# Fitting a minibinder to a bacterial PIN domain

An arginine on one of the target's helices is the landmark of this site. The starting binder meets it with backbone hydrogen bonds from a loop and a salt bridge from the helix that follows. Around it lie lysines, acidic residues and a stretch of nonpolar surface. The target is a PIN domain-containing protein from Gammaproteobacteria, possibly represented here by just one domain, and the binder is a helical miniprotein of 63 residues.

Target sequence: MISIDTNILVRVLTGDDKEQAAKAKRLFLDEHIYITKTVVLETEWVLRYAYAFSAAAIAGAFVKLLGQQNVTVEDTLHVAEATKLLQKGLDFADALHLICSQNHTFVTLDKKLKTKADNAGLETVRLL

Starting binder: KSYKDLTDEEFIEKYDELQEIARSMTPEERERYVKSPGFQAMLRENFGPDAADIIAELLFLMA

All structures and effects on binding described here are computed, not measured, and may be mistaken. Each variant is built on, and compared with, the best design up to that point, called the parent.

## The surface around the target's Arg26 and Leu29

F11Y adds a hydroxyl to the binder's Phe11, a ring in the first helix that rests against the target's Ala22, Arg26 and Leu29. The substitution is predicted to be damaging, and the starting design remains the parent. The variant cannot be placed reliably on the target, so its contacts are unknown. One possibility is that a hydroxyl finds no good partner among the methyl groups and aliphatic stems surrounding the ring.

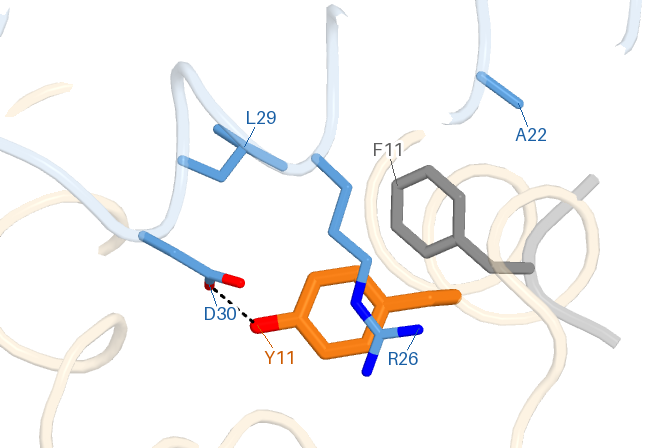
F11Y beside the target's Ala22, Arg26, Leu29 and Asp30, with the old side chain in gray, the new one in orange and target residues in blue. Only one of the repeated predictions is pictured each time, with dashes for its possible hydrogen bonds; a bond that most other predictions lack is treated as absent in the text.

Y3V puts a small, branched side chain in the binder's opening loop. The original Tyr3 lies against the target's Leu29 and Asp30, hydrogen bonds to Asp30 and to the backbone of Leu29, and uses its own backbone to bond with Arg26. The prediction is that valine is damaging, and no trustworthy binding mode emerges. It has neither the reach of the ring nor a hydroxyl, so it probably gives up both packing and polar contacts.

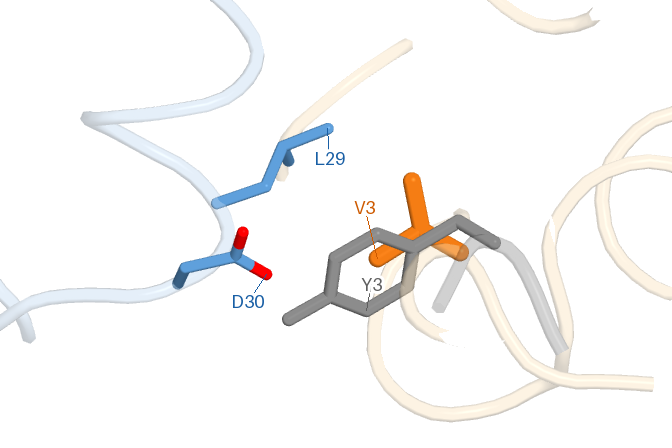
Y3V next to the target's Leu29 and Asp30.

F11L returns to the binder's ring over the target's Ala22, Arg26 and Leu29, this time substituting an aliphatic group. Leucine is predicted to be damaging too, with the binder's position left uncertain. Being hydrophobic seems insufficient here. A flat ring may cover the patch in a way that a shorter, forked side chain cannot.

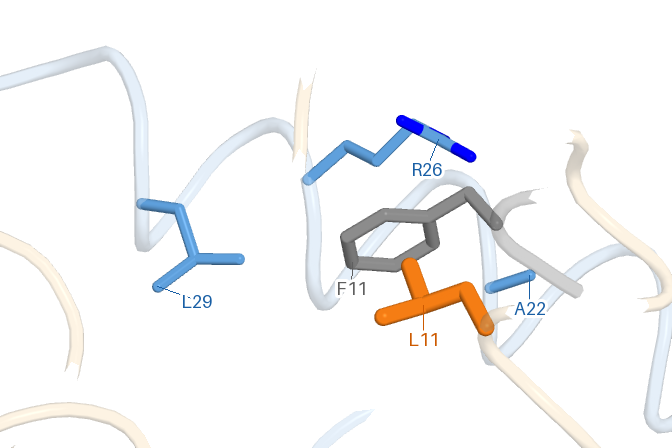
F11L with the target's Ala22, Arg26 and Leu29.

In the binder's fourth helix, L58E replaces a leucine that contacts the target's Lys25 and Phe28. This comes out as damaging in the prediction, and the modelled complex is too doubtful to inspect. Glutamate could in principle pair with the lysine, but the cost of pressing a charge against a phenylalanine is likely to outweigh that.

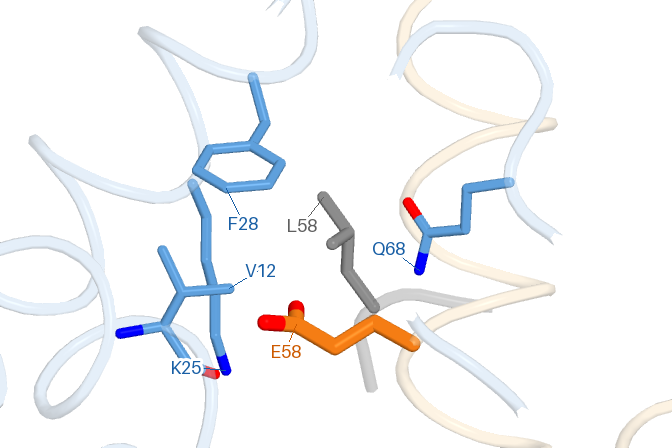
L58E laid onto the parent's pose, near the target's Val12, Lys25, Phe28 and Gln68.

F11Q offers the target's Ala22, Arg26 and Leu29 a flexible amide where the binder's Phe11 had touched them. It is predicted to be damaging and yields no dependable pose. With tyrosine, leucine and glutamine all falling short, the simplest inference is that this spot suits a side chain that is both broad and entirely nonpolar.

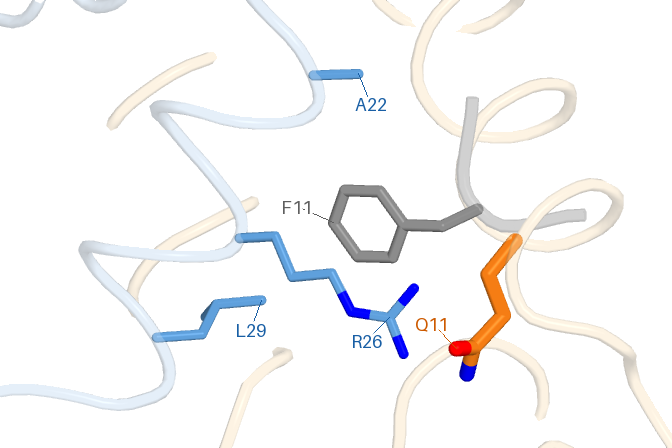
F11Q overlaid on the parent's pose, with the target's Ala22, Arg26 and Leu29.

T7Q alters the residue just before the binder's first helix, where Thr7 hydrogen bonds to the target's Arg26 through its backbone. Glutamine is predicted to be damaging, again without a clear placement. The contact alone does not explain this, since glutamine has the same backbone atoms. Threonine often caps the start of a helix, however, and losing such a cap could loosen the loop that faces the arginine.

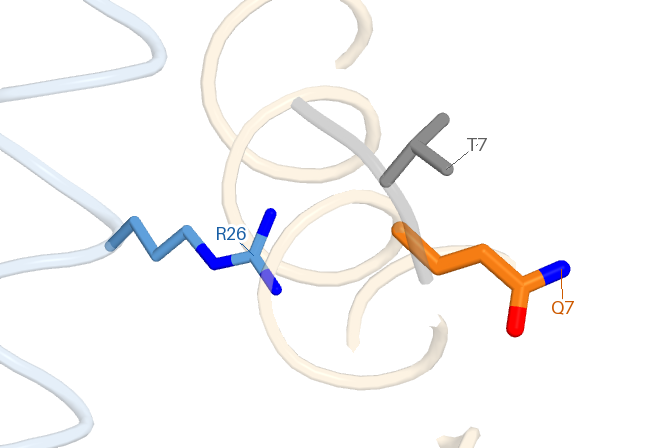
T7Q superimposed on the parent's pose beside the target's Arg26.

Y3K brings a positive charge to the position where the binder's Tyr3 meets the target's Arg26, Leu29 and Asp30. The predicted effect is damaging, and how the variant would sit is unresolved. A lysine might pair with Asp30, but like valine it lacks the ring and hydroxyl, and it also adds a like charge near Arg26. None of the substitutions so far is carried forward.

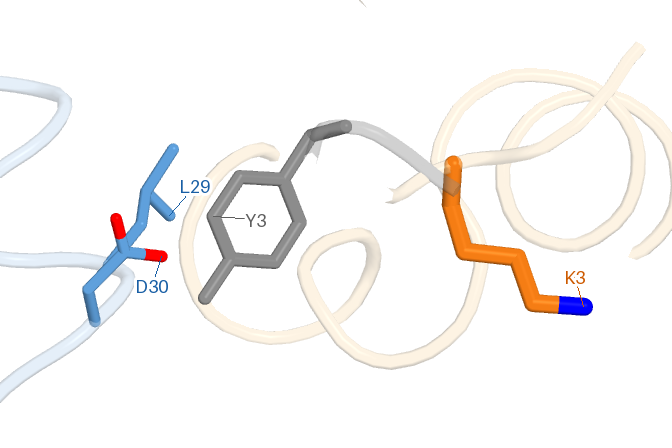
Y3K alongside the target's Leu29 and Asp30.

## The stretch from the target's Lys18 to Phe28

Y15D swaps a large aromatic residue in the binder's first helix for a short acid. In the parent, Tyr15 leans on the target's Lys25. Aspartate is predicted to be advantageous, and this variant becomes the parent. Asp15 still touches Lys25 and now forms a salt bridge with it, which is the likely source of the gain. Elsewhere, the binder's Ala51 reaches the target's Leu29, while the binder's Leu58 loses touch with Lys25.

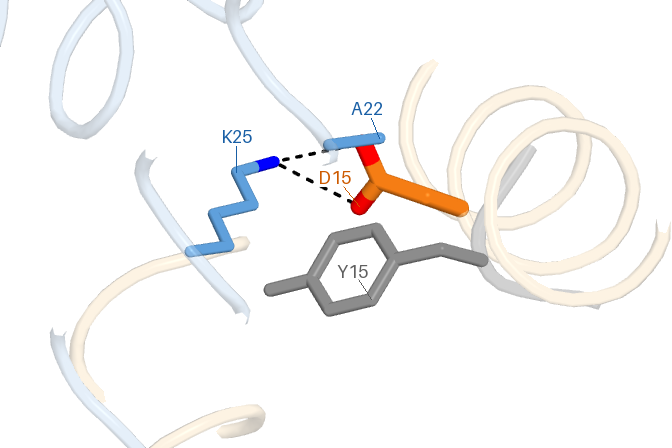
Y15D with the target's Ala22 and Lys25.

One turn back along that helix, I12V trims a carbon from the binder's Ile12, which contacts the target's Glu19 and Ala22. The substitution is predicted to be tolerated, with essentially no change, so the parent keeps its isoleucine. Val12 retains those neighbors and also touches the target's Lys18, and the binder's Met62 meets the target's Ala61. The extra carbon of isoleucine apparently matters little in this mostly polar setting.

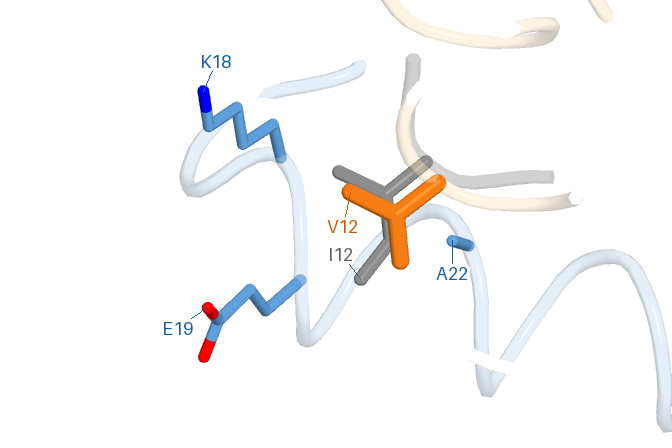
I12V among the target's Lys18, Glu19 and Ala22.

L59F enlarges a residue in the binder's fourth helix, where Leu59 only grazes the target's Lys25. The prediction rates it advantageous, and it passes into the parent. Phe59 settles against the target's Val12, Lys25, Phe28 and Leu29, suggesting that the ring fills a nonpolar space the leucine left open.

The neighbors adjust around it. The binder's Leu58 trades the target's Val12 for Leu13 and Lys64, and the binder's Tyr3 gains a hydrogen bond to the backbone of the target's Asp30. The binder's Glu57 and Met62 lose contact with the target's Gln68 and Leu47, respectively.

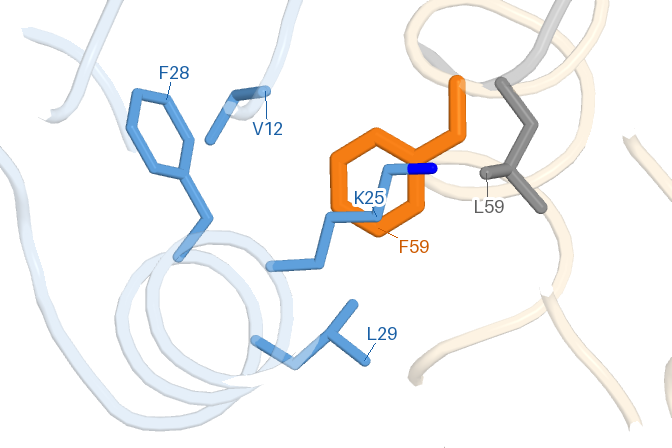
L59F with the target's Val12, Lys25, Phe28 and Leu29.

I12E places an acid where the binder's Ile12 lies against the target's Glu19 and Ala22. Glutamate is predicted to be advantageous and is kept. It touches the target's Lys18 as well as Glu19 and Ala22, and the binder's Arg23 gains a hydrogen bond to the backbone of the target's Thr14. Valine also reached Lys18 without a benefit, so that contact alone is not the explanation. A negative charge on a long stem may suit the nearby lysine, although no salt bridge between them appears in the model.

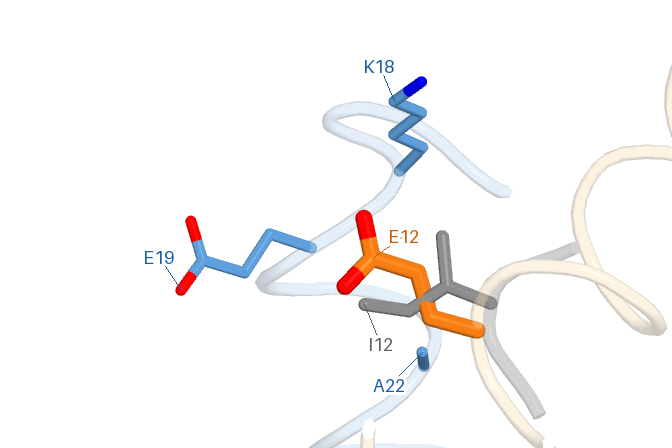
I12E near the target's Lys18, Glu19 and Ala22.

F59V shrinks the binder's Phe59, which in the current parent rests on the target's Val12, Lys25 and Leu29. It is predicted to be severely damaging, and phenylalanine stays. Val59 makes only a glancing contact with Lys25, much as leucine did. The binder's Leu58 shifts from the target's Leu13 and Lys64 toward Val12 and Lys25, and the hydrogen bond from the binder's Arg23 disappears. Taken together, leucine, phenylalanine and valine suggest that position 59 needs a large side chain to reach the target.

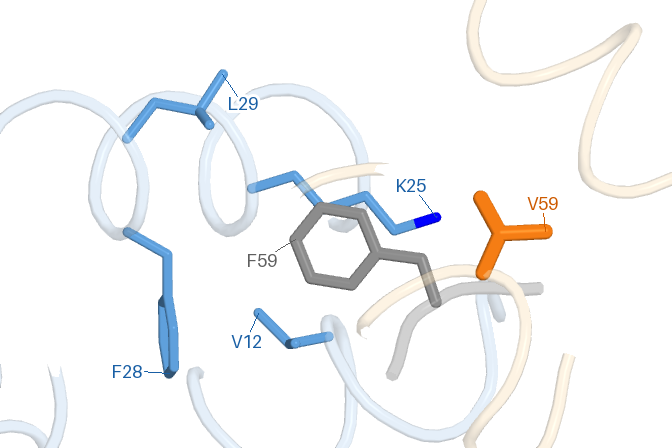
F59V facing the target's Val12, Lys25, Phe28 and Leu29.

## The binder's loop and first helix at Arg26

D8Q+F11Y changes two binder residues together. Asp8 forms a salt bridge with the target's Arg26, and Phe11 now covers the target's Ala22, Lys25, Arg26 and Leu29. The pair is predicted to be strongly damaging and is dropped. Gln8 holds Arg26 with a hydrogen bond in place of the salt bridge, while Tyr11 keeps the ring's contacts except for Lys25. The binder's Arg23 and Leu58 also let go of the target's Thr14 and Leu13, though its Ile54 and Met62 pick up contacts. Losing the charge pair plausibly hurts, but F11Y was unfavorable alone in an earlier parent, so the share due to D8Q is unknown.

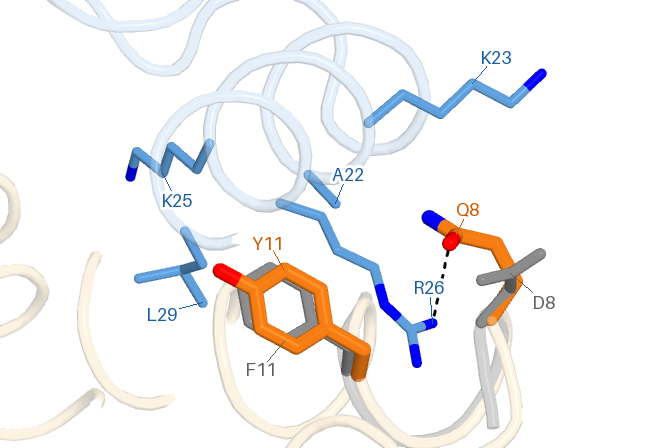
D8Q+F11Y with the target's Ala22, Lys23, Lys25, Arg26 and Leu29.

L6E puts an acid in the binder's opening loop, at a leucine whose backbone hydrogen bonds to the target's Arg26. A damaging effect is predicted, so the parent is unchanged. Glu6 keeps the backbone bond and forms no salt bridge, which leaves the result unexplained by the contacts. The leucine may help hold the loop against the rest of the binder.

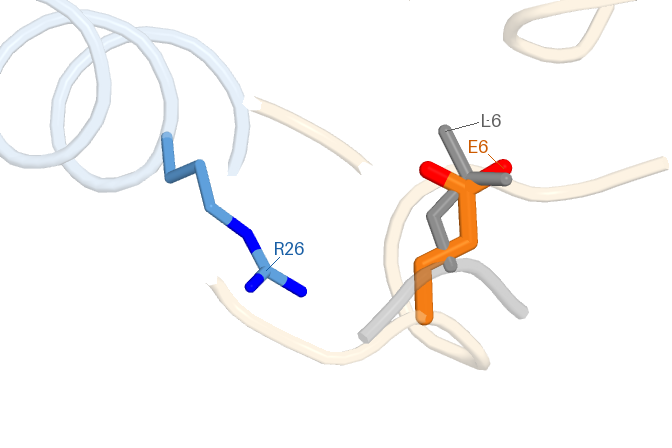
L6E beside the target's Arg26.

## The binder's C-terminal end and the target's Ala61 and Lys64

E57R+L61K introduces two positive charges into the binder's fourth helix. In the parent, Glu57 just brushes the target's Lys64 and Gln68, and Leu61 has a similarly faint contact with Lys64. The combination is predicted to be damaging and is not retained. Arg57 remains at the margin, while Lys61 lies against Lys64. The binder's Glu31 gains a salt bridge to that target lysine, and the binder's Leu58 gains the target's Gln68 but loses Leu13. Crowding positive charge around Lys64 is a reasonable suspect, though neither substitution can be singled out.

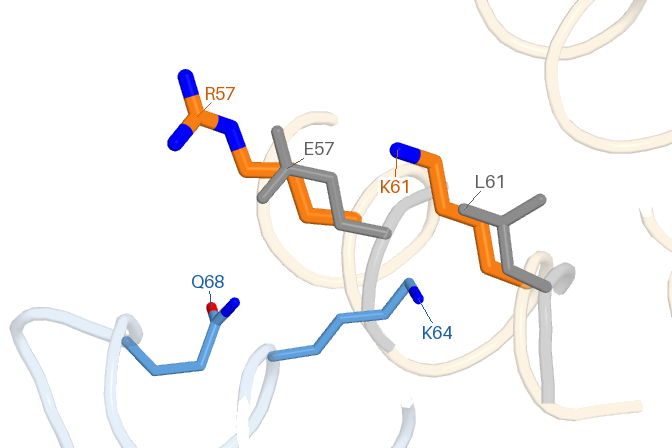
E57R+L61K near the target's Lys64 and Gln68.

E17K+M62L combines a charge reversal in the binder's first helix with a swap near its C terminus. Glu17 has no steady contact with the target, and Met62 in this parent touches only the target's Ala61. Together they are predicted to be advantageous, and both enter the parent.

Lys17 likewise makes no lasting contact, whereas Leu62 nestles among the target's Leu13, Leu47, Phe53, Ala57 and Ala61. The binder's Gln19 and Leu61 gain contacts with the target's Gly15 and Ala61, respectively, and the binder's Arg23 loses its bond to the target's Thr14. Leucine, being less flexible than methionine, may sit more steadily in this pocket. Still, it was not tested alone, and an indirect contribution from Lys17 is possible.

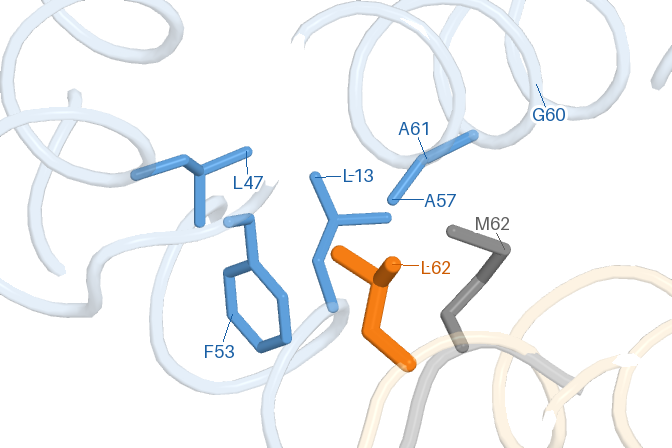
M62L with the target's Leu13, Leu47, Phe53, Ala57, Gly60 and Ala61.

E12D+L61V shortens two binder side chains. Glu12 touches the target's Lys18, Glu19 and Ala22, while Leu61 touches the target's Ala61 and Lys64. The prediction is that this is very damaging, and the parent stands. Asp12 reaches only Ala22, and Val61 only Ala61. The binder's Ile54 also loses the target's Phe28, and the binder's Glu57 loses a hydrogen bond to the target's Gln68, although the binder's Leu58 regains the target's Val12. Reduced reach at either position could be responsible, as could valine's poorer fit to a helix.

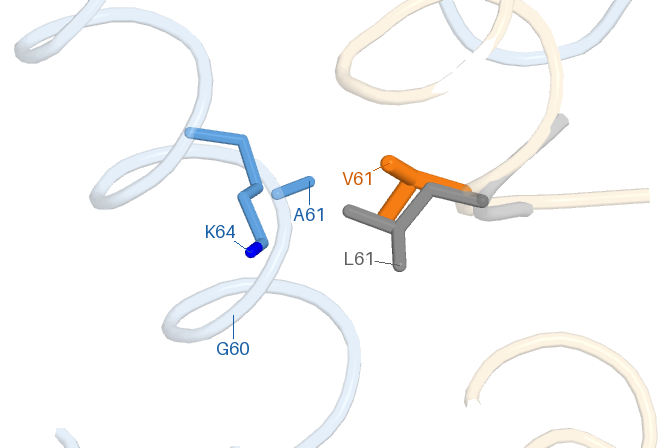
L61V next to the target's Gly60, Ala61 and Lys64.

## The whole interface

The best design carries I12E+Y15D+E17K+L59F+M62L. It is predicted to be far better than the starting binder, and its interface is modelled with confidence.

Final binder: KSYKDLTDEEFEEKDDKLQEIARSMTPEERERYVKSPGFQAMLRENFGPDAADIIAELFFLLA

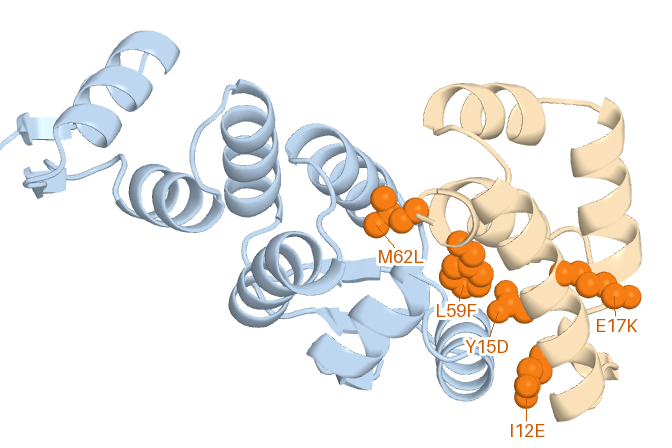
The final complex, with the target in pale blue, the binder in pale orange and the side chains that differ from the start as orange spheres.

The predictions favor a binder that covers the target's nonpolar surface with well-sized side chains. That means phenylalanine at binder position 11, over the target's Ala22, Arg26 and Leu29, and another at 59, against Val12, Phe28 and Leu29. Leucine suits position 58 beside the target's Phe28. It also appears to suit 62, in the pocket lined by the target's Leu47 and Phe53, and 61, near Lys64, though the evidence for both comes from paired substitutions.

Along the target's basic edge, the predictions favor acids: the binder's Asp15 at Lys25 and Glu12 near Lys18, alongside the original salt bridges from Asp8 to Arg26 and Asp16 to Lys18. The binder's opening loop fares best unchanged, with Tyr3 on the target's Leu29 and Asp30, and with Leu6 and Thr7 presenting their backbone to Arg26.

The predictions disfavor smaller or more polar replacements for the binder's Tyr3 and Phe11, a small residue at 59, and an acid at 6 or 58. Less certainly, they also argue against shortening positions 12 and 61 and against adding positive charge near the target's Lys64.